# Antibody Fv edits at the interface with UPF0235 protein LCM4573_19250

The target was UPF0235 protein LCM4573_19250 from Pseudomonadota.

Target sequence: MSRPYSRQSDHVRLSIRLTPNARRDGFDEIEIGADGEAYLKARVTEVPEGGKANKALIVLLAGKLKRPKSSISILSGETARKKILRIDGDPEEIMERLEAALRG

Starting Fv, with the heavy and light chains each numbered sequentially: VH: QVQLQQSDAELVKPGASVKISCKASGYNFANYSLHWVKQKPEQGLEWIGYIAAYDGLTKYNEKFKGKATLTADKSSSTAYMQLNSLTSEDSAVYFCKMRPLHYWGQGTTLTVSS VL: DIVMTQSQKFMSTSLGNRVSVTCKASQNIEYAVAWFQQKPGQSPKTLIYSASNRASGVPDRFTGSGSGTDFTLTINNVQSEDLAEYFCQQNYRGPLTFGGGTKLEIK

A model of the two together, with the target as the first chain:
Amino acid sequence: MSRPYSRQSDHVRLSIRLTPNARRDGFDEIEIGADGEAYLKARVTEVPEGGKANKALIVLLAGKLKRPKSSISILSGETARKKILRIDGDPEEIMERLEAALRG
Amino acid sequence: QVQLQQSDAELVKPGASVKISCKASGYNFANYSLHWVKQKPEQGLEWIGYIAAYDGLTKYNEKFKGKATLTADKSSSTAYMQLNSLTSEDSAVYFCKMRPLHYWGQGTTLTVSS
Amino acid sequence: DIVMTQSQKFMSTSLGNRVSVTCKASQNIEYAVAWFQQKPGQSPKTLIYSASNRASGVPDRFTGSGSGTDFTLTINNVQSEDLAEYFCQQNYRGPLTFGGGTKLEIK
């Protein structure tokens, strides 16, 4: 029931737990962390060094949401596994796309 | 500096179709959706639907399915609304509106008259 | 569908007064409400989005408040240019419905 995303006035925030060096790119289940917050688990094949995993995460998310990469940025956690992403645009559209991507 | 410039007023006969344009400037057109709103004289505002400019995803108010068709052309930063099978009930001012920043076009008056 | 109700169709006030325009949602919409001002023959102008955020260029005498189902647009120190119709719109779930409007007049 807890969702890893929240509506903002001009964007949506998405909480991600990223695993780099995975065998394949993809999303996994929603996890409730020790802090009680919901995170969408994501895997990328890229290494964490030089921001490569972060770039791969943005590409993965853009593909799943069918949205431009330029609308997606990292708000916090650039060097951590737990990240908050910003998805610029129409919040109603973005939330609809997130719900569709989570259903699979 | 965001501007939404709509096409000129239209006078059309019942049964015809019309295509209203909304040209956007001053922002990254592909990142946002354009919403369409109907306002009849002395009446309220009705939401018609939106189009996401990036891939053309549309969502319609059920009342306007089959009446309105939304399209967008990224290369010209222009959204379009086609209204089909026009009747006098379609006579209204139609607005495009950019989300999330809520910029409005100037409106396009449609008059359906025999 | 989410119904947005503006119970006051007309409101009268005097210059310099404070007025509050209300909007009630038929279900919890969190803070997903916008307020618009429309003068005759003009397109709507956005005043408030996300319940309380003023749009660029809107004077600070316009304030928005509320969450959930009850929302208020407050105009402090009413000026002559504030004579208009005011609409709310929910942006929580499609269809994105509008309130019926409230016309503000000055005595």

Every structure and effect described here was predicted by computation, and none rests on a binding measurement.

## The CDR3 loops

Step 1 made the edit light L96→I in CDR-L3, and predicted affinity was lower than for the starting design. The leucine had packed against target E92, near the beginning of a helix. With isoleucine, the complex could not be placed reliably. The two side chains are equally hydrophobic, but isoleucine branches closer to the backbone, so the result suggested that shape mattered here. Leucine was kept.

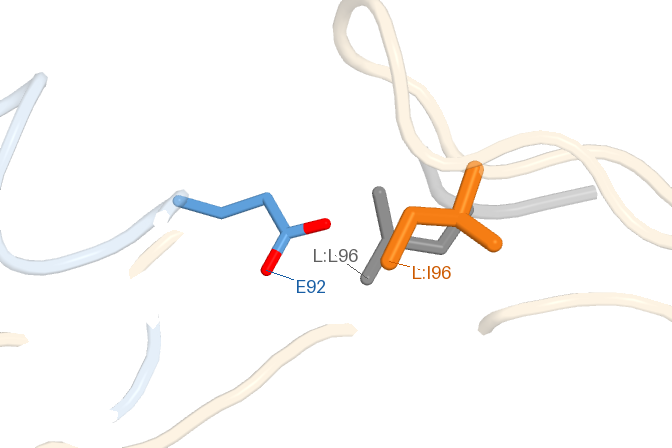
Light L96→I is shown beside target E92, with the old side chain in gray, the new one in orange and target residues in blue. Each close-up shows one of several predicted models, with close polar atoms joined by dashes; the discussion ignores those that don't recur across predictions.

In step 2, heavy L101→K in CDR-H3 improved the modelled interface. The leucine had made no consistent contact with the target, whereas the lysine just reached target D10 in a loop. A positive charge near that carboxylate may have been favorable, although no salt bridge appeared and so faint a contact explained little. This variant became the best design so far.

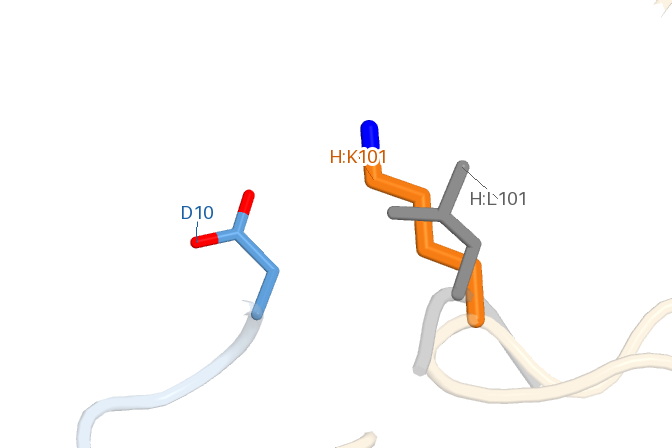
Heavy L101→K is shown with target D10.

Step 3 tested light G94→T in CDR-L3 and left predicted affinity essentially unchanged. The glycine had formed a hydrogen bond from its backbone to target E92. The threonine lacked that bond and only grazed target E96, a turn further along the helix. Its hydroxyl found no steady partner in this model, and the edit was not carried forward.

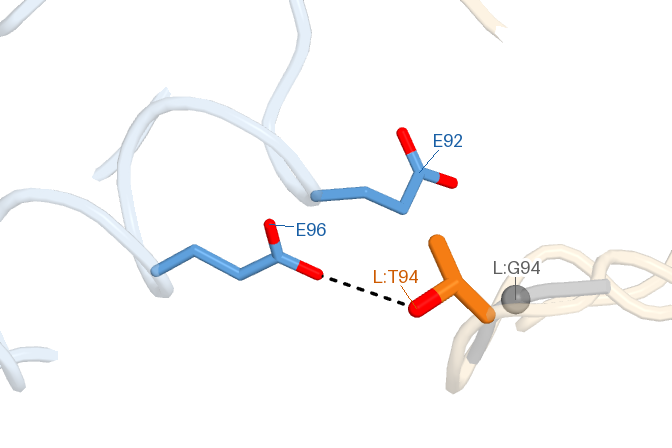
Light G94→T is shown with target E92 and E96.

## CDR-H2 and the target's basic residues

The edit in step 4, heavy D55→S in CDR-H2, was expected to hurt binding severely. The aspartate had formed a salt bridge with target R97 on the helix, and the serine variant gave no dependable model of the complex. Serine is small and polar but uncharged, so the loss of the charge pair was a likely contributor. Aspartate stayed.

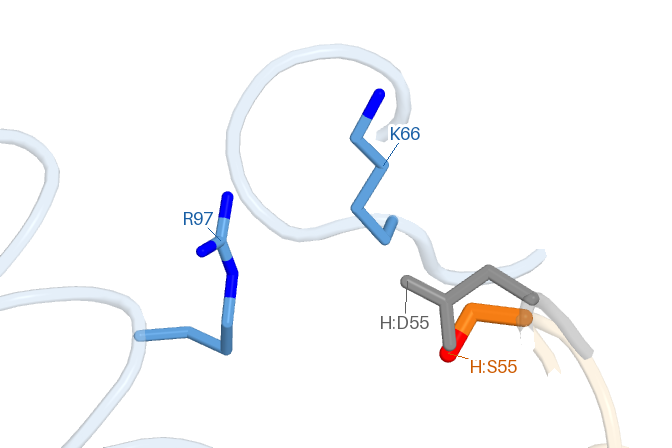
Heavy D55→S is shown with target K66 and R97.

With heavy D55→H in step 5, the modelled interface deteriorated sharply, and the binding arrangement was again uncertain. Histidine can form hydrogen bonds, but it is bulkier than aspartate and offers no negative charge to target R97. It probably made a poor match for a site that also lay near target K66 and R67. The edit was dropped.

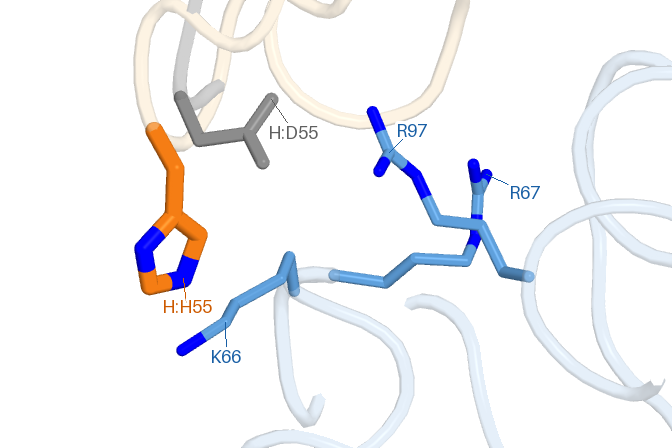
Heavy D55→H is shown with target K66, R67 and R97.

Step 6 combined heavy H35→N, heavy Y54→D and light G94→Y, and predicted affinity was far lower than for the best design so far. Heavy H35 in CDR-H1 had hydrogen-bonded to target D90, heavy Y54 in CDR-H2 had lain against the target loop of K66, R67 and P68, and the backbone of light G94 had bonded to target E92.

No reliable complex emerged for the variant. The shorter asparagine might have fallen short of its partner, the aspartate gave up a broad aromatic surface despite suiting the nearby positive charges, and the tyrosine added bulk where there had been no side chain. The loss could not be assigned to any one edit, and none was kept.

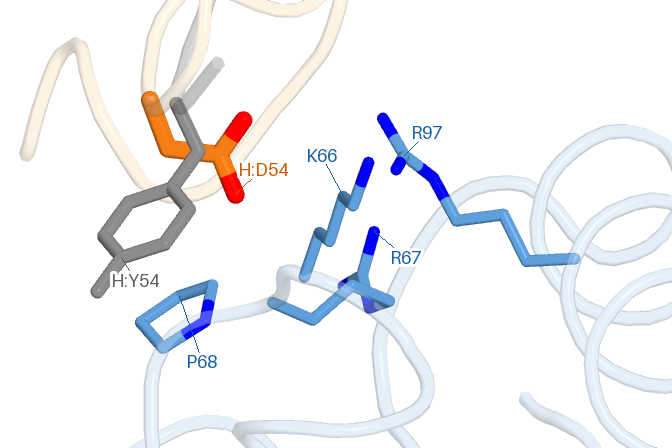
Heavy Y54→D is shown with target K66, R67, P68 and R97, with the variant laid onto the earlier design's pose.

## CDR-L1 and the center of the interface

In step 7, light Y31→N in CDR-L1 made no clear difference to predicted affinity. The tyrosine had packed against target R7 and Q8 and hydrogen-bonded to their backbone. The smaller asparagine only brushed target R7, and the backbone bond from light G94 to target E92 also disappeared. These losses had no evident cost, which the contacts did not explain. Tyrosine was retained.

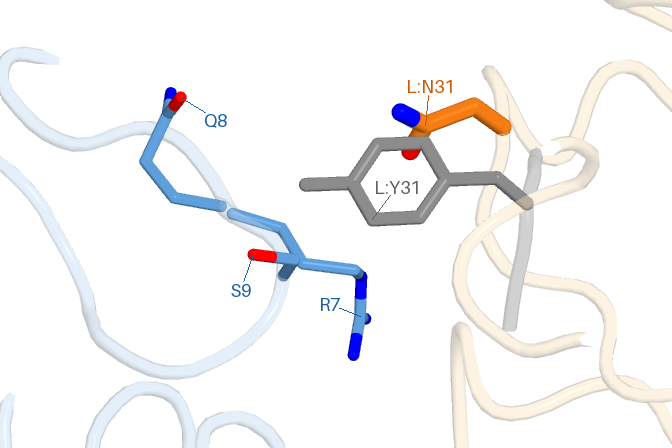
Light Y31→N is shown with target R7, Q8 and S9.

Step 8 introduced heavy L57→F, heavy R99→L and light R93→S together, and the modelled interface was about as good as before. In CDR-H2, heavy L57 had packed against target R97, while the phenylalanine made only glancing contact with target E96 and R97. In CDR-H3, heavy R99 had formed salt bridges with target D90 and E92 but also sat near the like charge of target R7. Leucine kept the packing on target D90 and removed both the attraction and the repulsion. Light position 93 in CDR-L3 scarcely met target E92 with either side chain.

Elsewhere, heavy N28 and N31 gained hydrogen bonds to target S70, heavy N31 packed against target S71, and light G94 lost its bond to target E92. Gains and losses may have cancelled. The three edits were set aside.

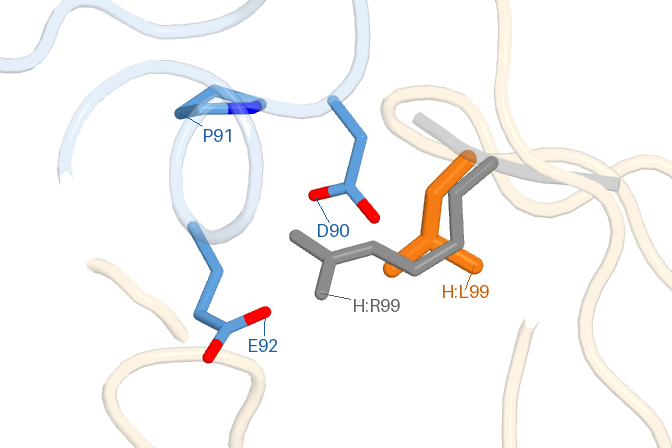
Heavy R99→L is shown with target D90, P91 and E92.

Heavy Y50→W, heavy P100→I and heavy K101→R made up step 9, which lowered predicted affinity greatly. Heavy Y50 in CDR-H2 had packed against target E93 and hydrogen-bonded to target E96. In CDR-H3, heavy P100 had rested on target D10, with heavy K101 at the margin of the same residue.

The variant had no well-defined position on the target. Tryptophan is larger than tyrosine and lacks its hydroxyl, isoleucine removes proline's constraint on the loop, and arginine keeps lysine's charge in a broader group. Any of these changes could have contributed, and all were discarded.

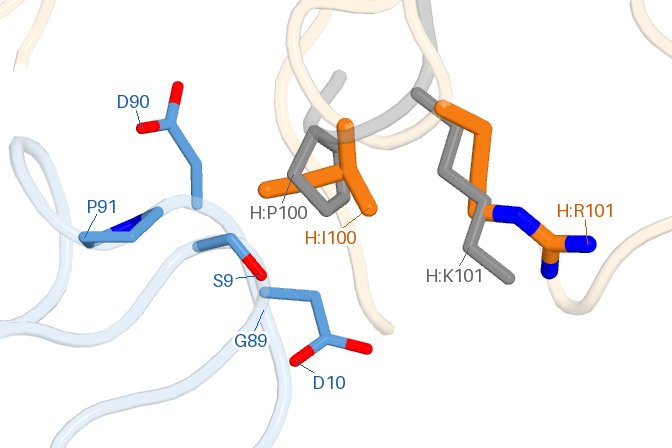
Heavy P100→I and K101→R are shown with target S9, D10, G89, D90 and P91.

Step 10 made the single edit light A32→Y in CDR-L1, and predicted affinity was higher. Both side chains packed against target R7, which sits in a strand. An aromatic ring offers an arginine much more surface than a methyl group does and can interact favorably with its positive charge, which was a plausible source of the gain. On the other side of the interface, heavy N31 gained a hydrogen bond to target S70 and packing against target S71, so a small shift of the whole Fv may also have contributed. Light Y32 joined heavy K101 in the best design so far.

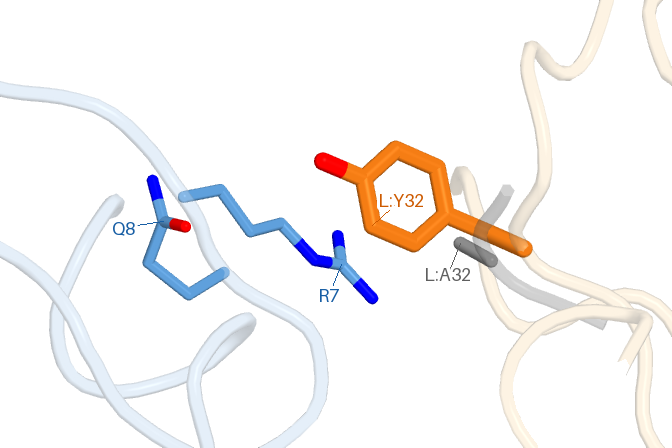
Light A32→Y is shown with target R7 and Q8.

## The heavy chain along the target helix

In step 11, heavy D55→E caused a large deterioration of the modelled interface. The salt bridge from aspartate to target R97 gave way to a complex too uncertain to interpret. Because glutamate keeps the negative charge and adds only a methylene group, charge alone was evidently insufficient. Side-chain length or the local shape of CDR-H2 probably mattered as well, and aspartate remained.

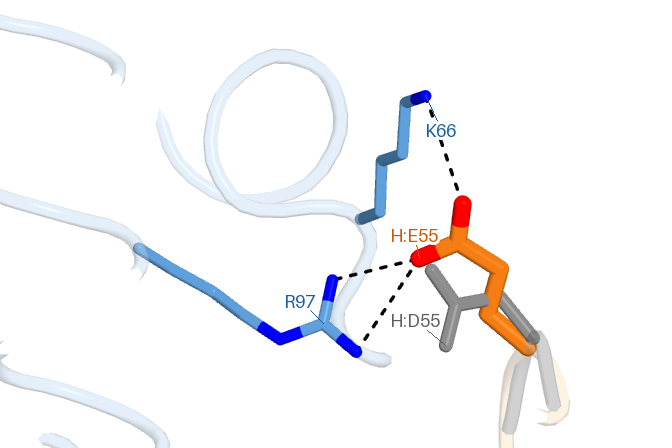
Heavy D55→E is shown with target K66 and R97.

Step 12 brought together heavy S33→R, heavy D55→H and heavy R99→L, a set expected to hurt binding heavily. Heavy S33 in CDR-H1 had packed against target D90 and hydrogen-bonded to target E93. Heavy D55 had paired with target R97, and heavy R99 had paired with target D90 while lying near target R7.

The new contacts could not be resolved. Arginine at heavy position 33 matched the acidic surroundings in charge but may have been too large. However, heavy D55→H alone had produced a similar drop in step 5, so little could be concluded about the other two edits. None was adopted.

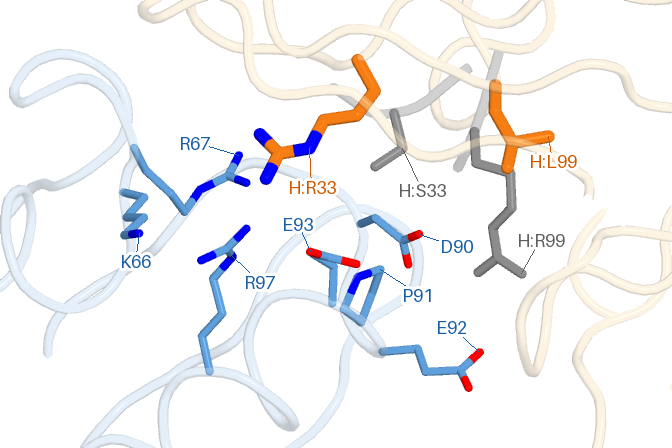
Heavy S33→R and R99→L are shown with target K66, R67, D90, P91, E92, E93 and R97.

Predicted affinity was much lower after heavy Y50→L in step 13. The tyrosine had covered target E93 and hydrogen-bonded to target E96, and the leucine variant did not settle into a reliable binding mode. Leucine has neither the flat ring nor the hydroxyl. Together with the tryptophan-containing variant of step 9, this was consistent with a preference for tyrosine, although only step 13 isolated the position. Tyrosine stayed in place.

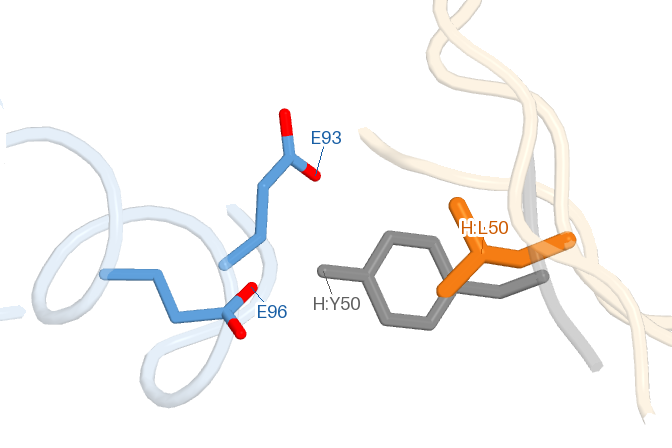
Heavy Y50→L is shown with target E93 and E96.

## CDR-L3 and the rim of the interface

Step 14 combined heavy A30→L, light N91→D and light G94→T, and the modelled interface improved greatly. Heavy position 30 in CDR-H1 only skimmed target P68, both before and after. In CDR-L3, light D91 kept the backbone hydrogen bond that asparagine had made to target R7. Its negative charge may have suited that arginine, although no salt bridge was seen. Light T94 preserved the backbone bond to target E92 and added a side-chain hydrogen bond and packing against it. Heavy K59 also gained a salt bridge with target E92.

The clearest changes thus gathered around target E92. Yet light G94→T alone had been neutral on the earlier design in step 3, so its effect may have depended on the other substitutions, and no single edit could be credited. All three were carried forward in the new best design so far.

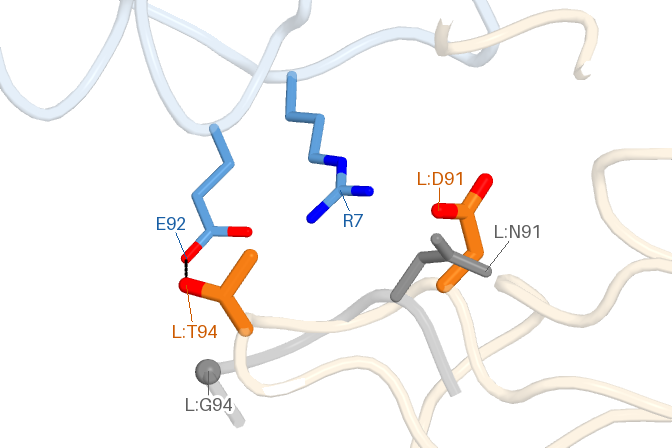
Light G94→T and N91→D are shown with target R7 and E92.

Step 15 tested heavy Y54→W, heavy L57→F and light Y49→N, with no appreciable change in predicted affinity. The tryptophan still packed against target R67 and P68 but lost the tyrosine's contact with target K66. The phenylalanine touched target R97 more lightly than leucine had. Light Y49, a framework residue, had only bordered target S9 and D10, and asparagine made no steady contact. Light S50 also lost its packing against target S9. These peripheral contacts appeared to tolerate some loosening, but the edits were not kept.

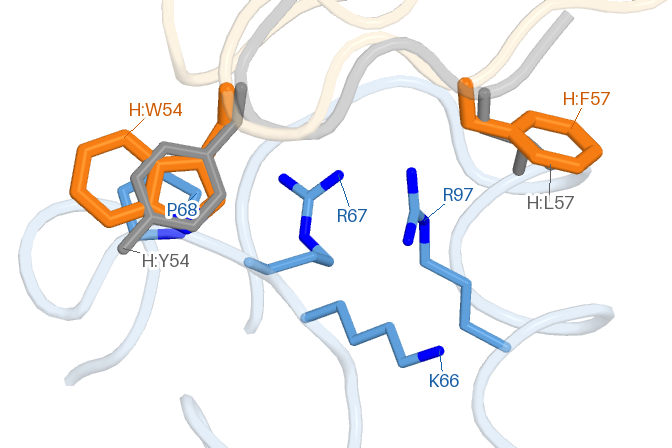
Heavy Y54→W and L57→F are shown with target K66, R67, P68 and R97.

In step 16, heavy K101→L restored the starting residue and was expected neither to help nor to hurt. The lysine had by then packed against target D10, while the leucine only just reached it. The advantage seen in step 2 therefore did not recur in this background, suggesting that the charge mattered less once other parts of the interface had changed. Lysine was retained.

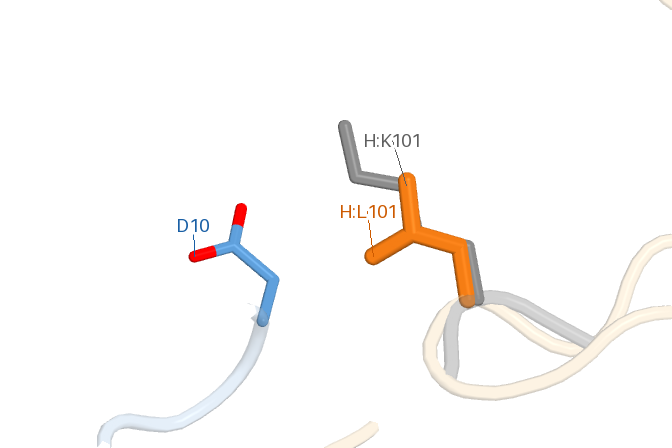
Heavy K101→L is shown with target D10.

Heavy D55→G in step 17 lowered predicted affinity. The aspartate had packed against target K66 and formed its salt bridge with target R97, whereas glycine kept only a marginal contact with the latter. The drop was smaller than with serine, histidine or glutamate, and the complex could still be modelled. Glycine may have been easier for the loop to accommodate, or the improved contacts elsewhere may have held the Fv in place. Aspartate was kept.

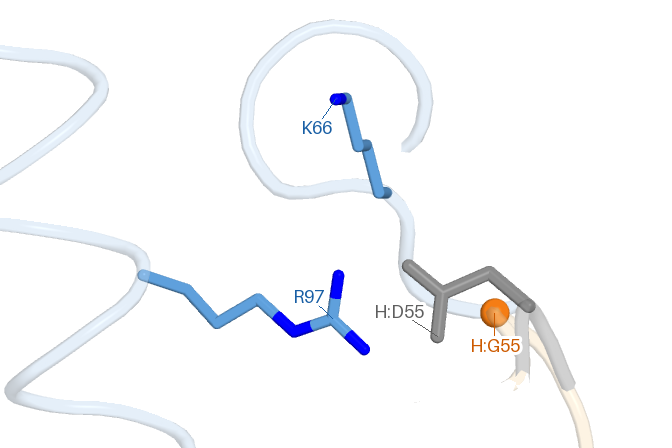
Heavy D55→G is shown with target K66 and R97.

## The complete interface

The best design overall came from step 14 and carried heavy A30→L and L101→K with light A32→Y, N91→D and G94→T. Its predicted affinity was far higher than that of the starting design, and its interface was modelled with confidence.

Final sequence: VH: QVQLQQSDAELVKPGASVKISCKASGYNFLNYSLHWVKQKPEQGLEWIGYIAAYDGLTKYNEKFKGKATLTADKSSSTAYMQLNSLTSEDSAVYFCKMRPKHYWGQGTTLTVSS VL: DIVMTQSQKFMSTSLGNRVSVTCKASQNIEYYVAWFQQKPGQSPKTLIYSASNRASGVPDRFTGSGSGTDFTLTINNVQSEDLAEYFCQQDYRTPLTFGGGTKLEIK

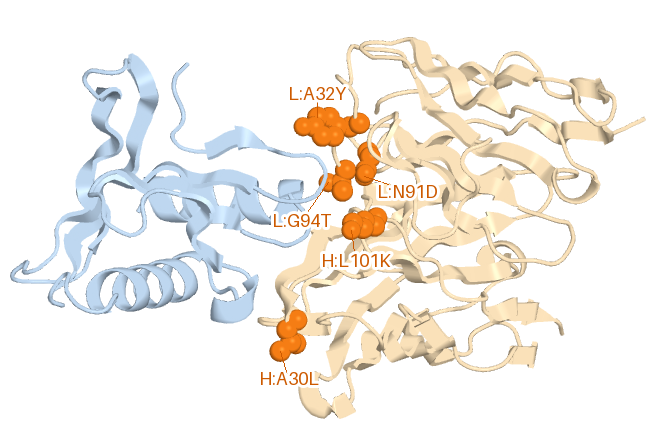
The whole final complex is shown with the target in pale blue, the binder in pale orange and the side chains that differ from the start as orange spheres.

The predictions favored a binder that matched the target's charged helix in both chemistry and shape. Target R97 was best served by the short acidic side chain of heavy D55, and target E93 by the ring of heavy Y50. Target E92 was met by the small hydroxyl-bearing light T94, the hydrophobic light L96 and the basic heavy K59, which also paired with target E96. Just before the helix, target D90 took hydrogen bonds from heavy S33 and H35 and a salt bridge from heavy R99, although a variant lacking that arginine was tolerated.

At target R7, the models favored an aromatic ring at light position 32, alongside backbone hydrogen bonds from light D91 and Y92. The target loop from K66 to P68 accepted either tyrosine or tryptophan at heavy position 54. Lysine at heavy position 101, near target D10, helped only in the early design, and light positions 31 and 49 and heavy position 57 appeared permissive.

The edits to avoid, on these predictions, were any of the tested replacements of heavy D55, leucine at heavy position 50 and isoleucine at light position 96. Even substitutions that preserved charge or hydrophobicity were disfavored when they altered side-chain length at heavy position 55 or branching at light position 96.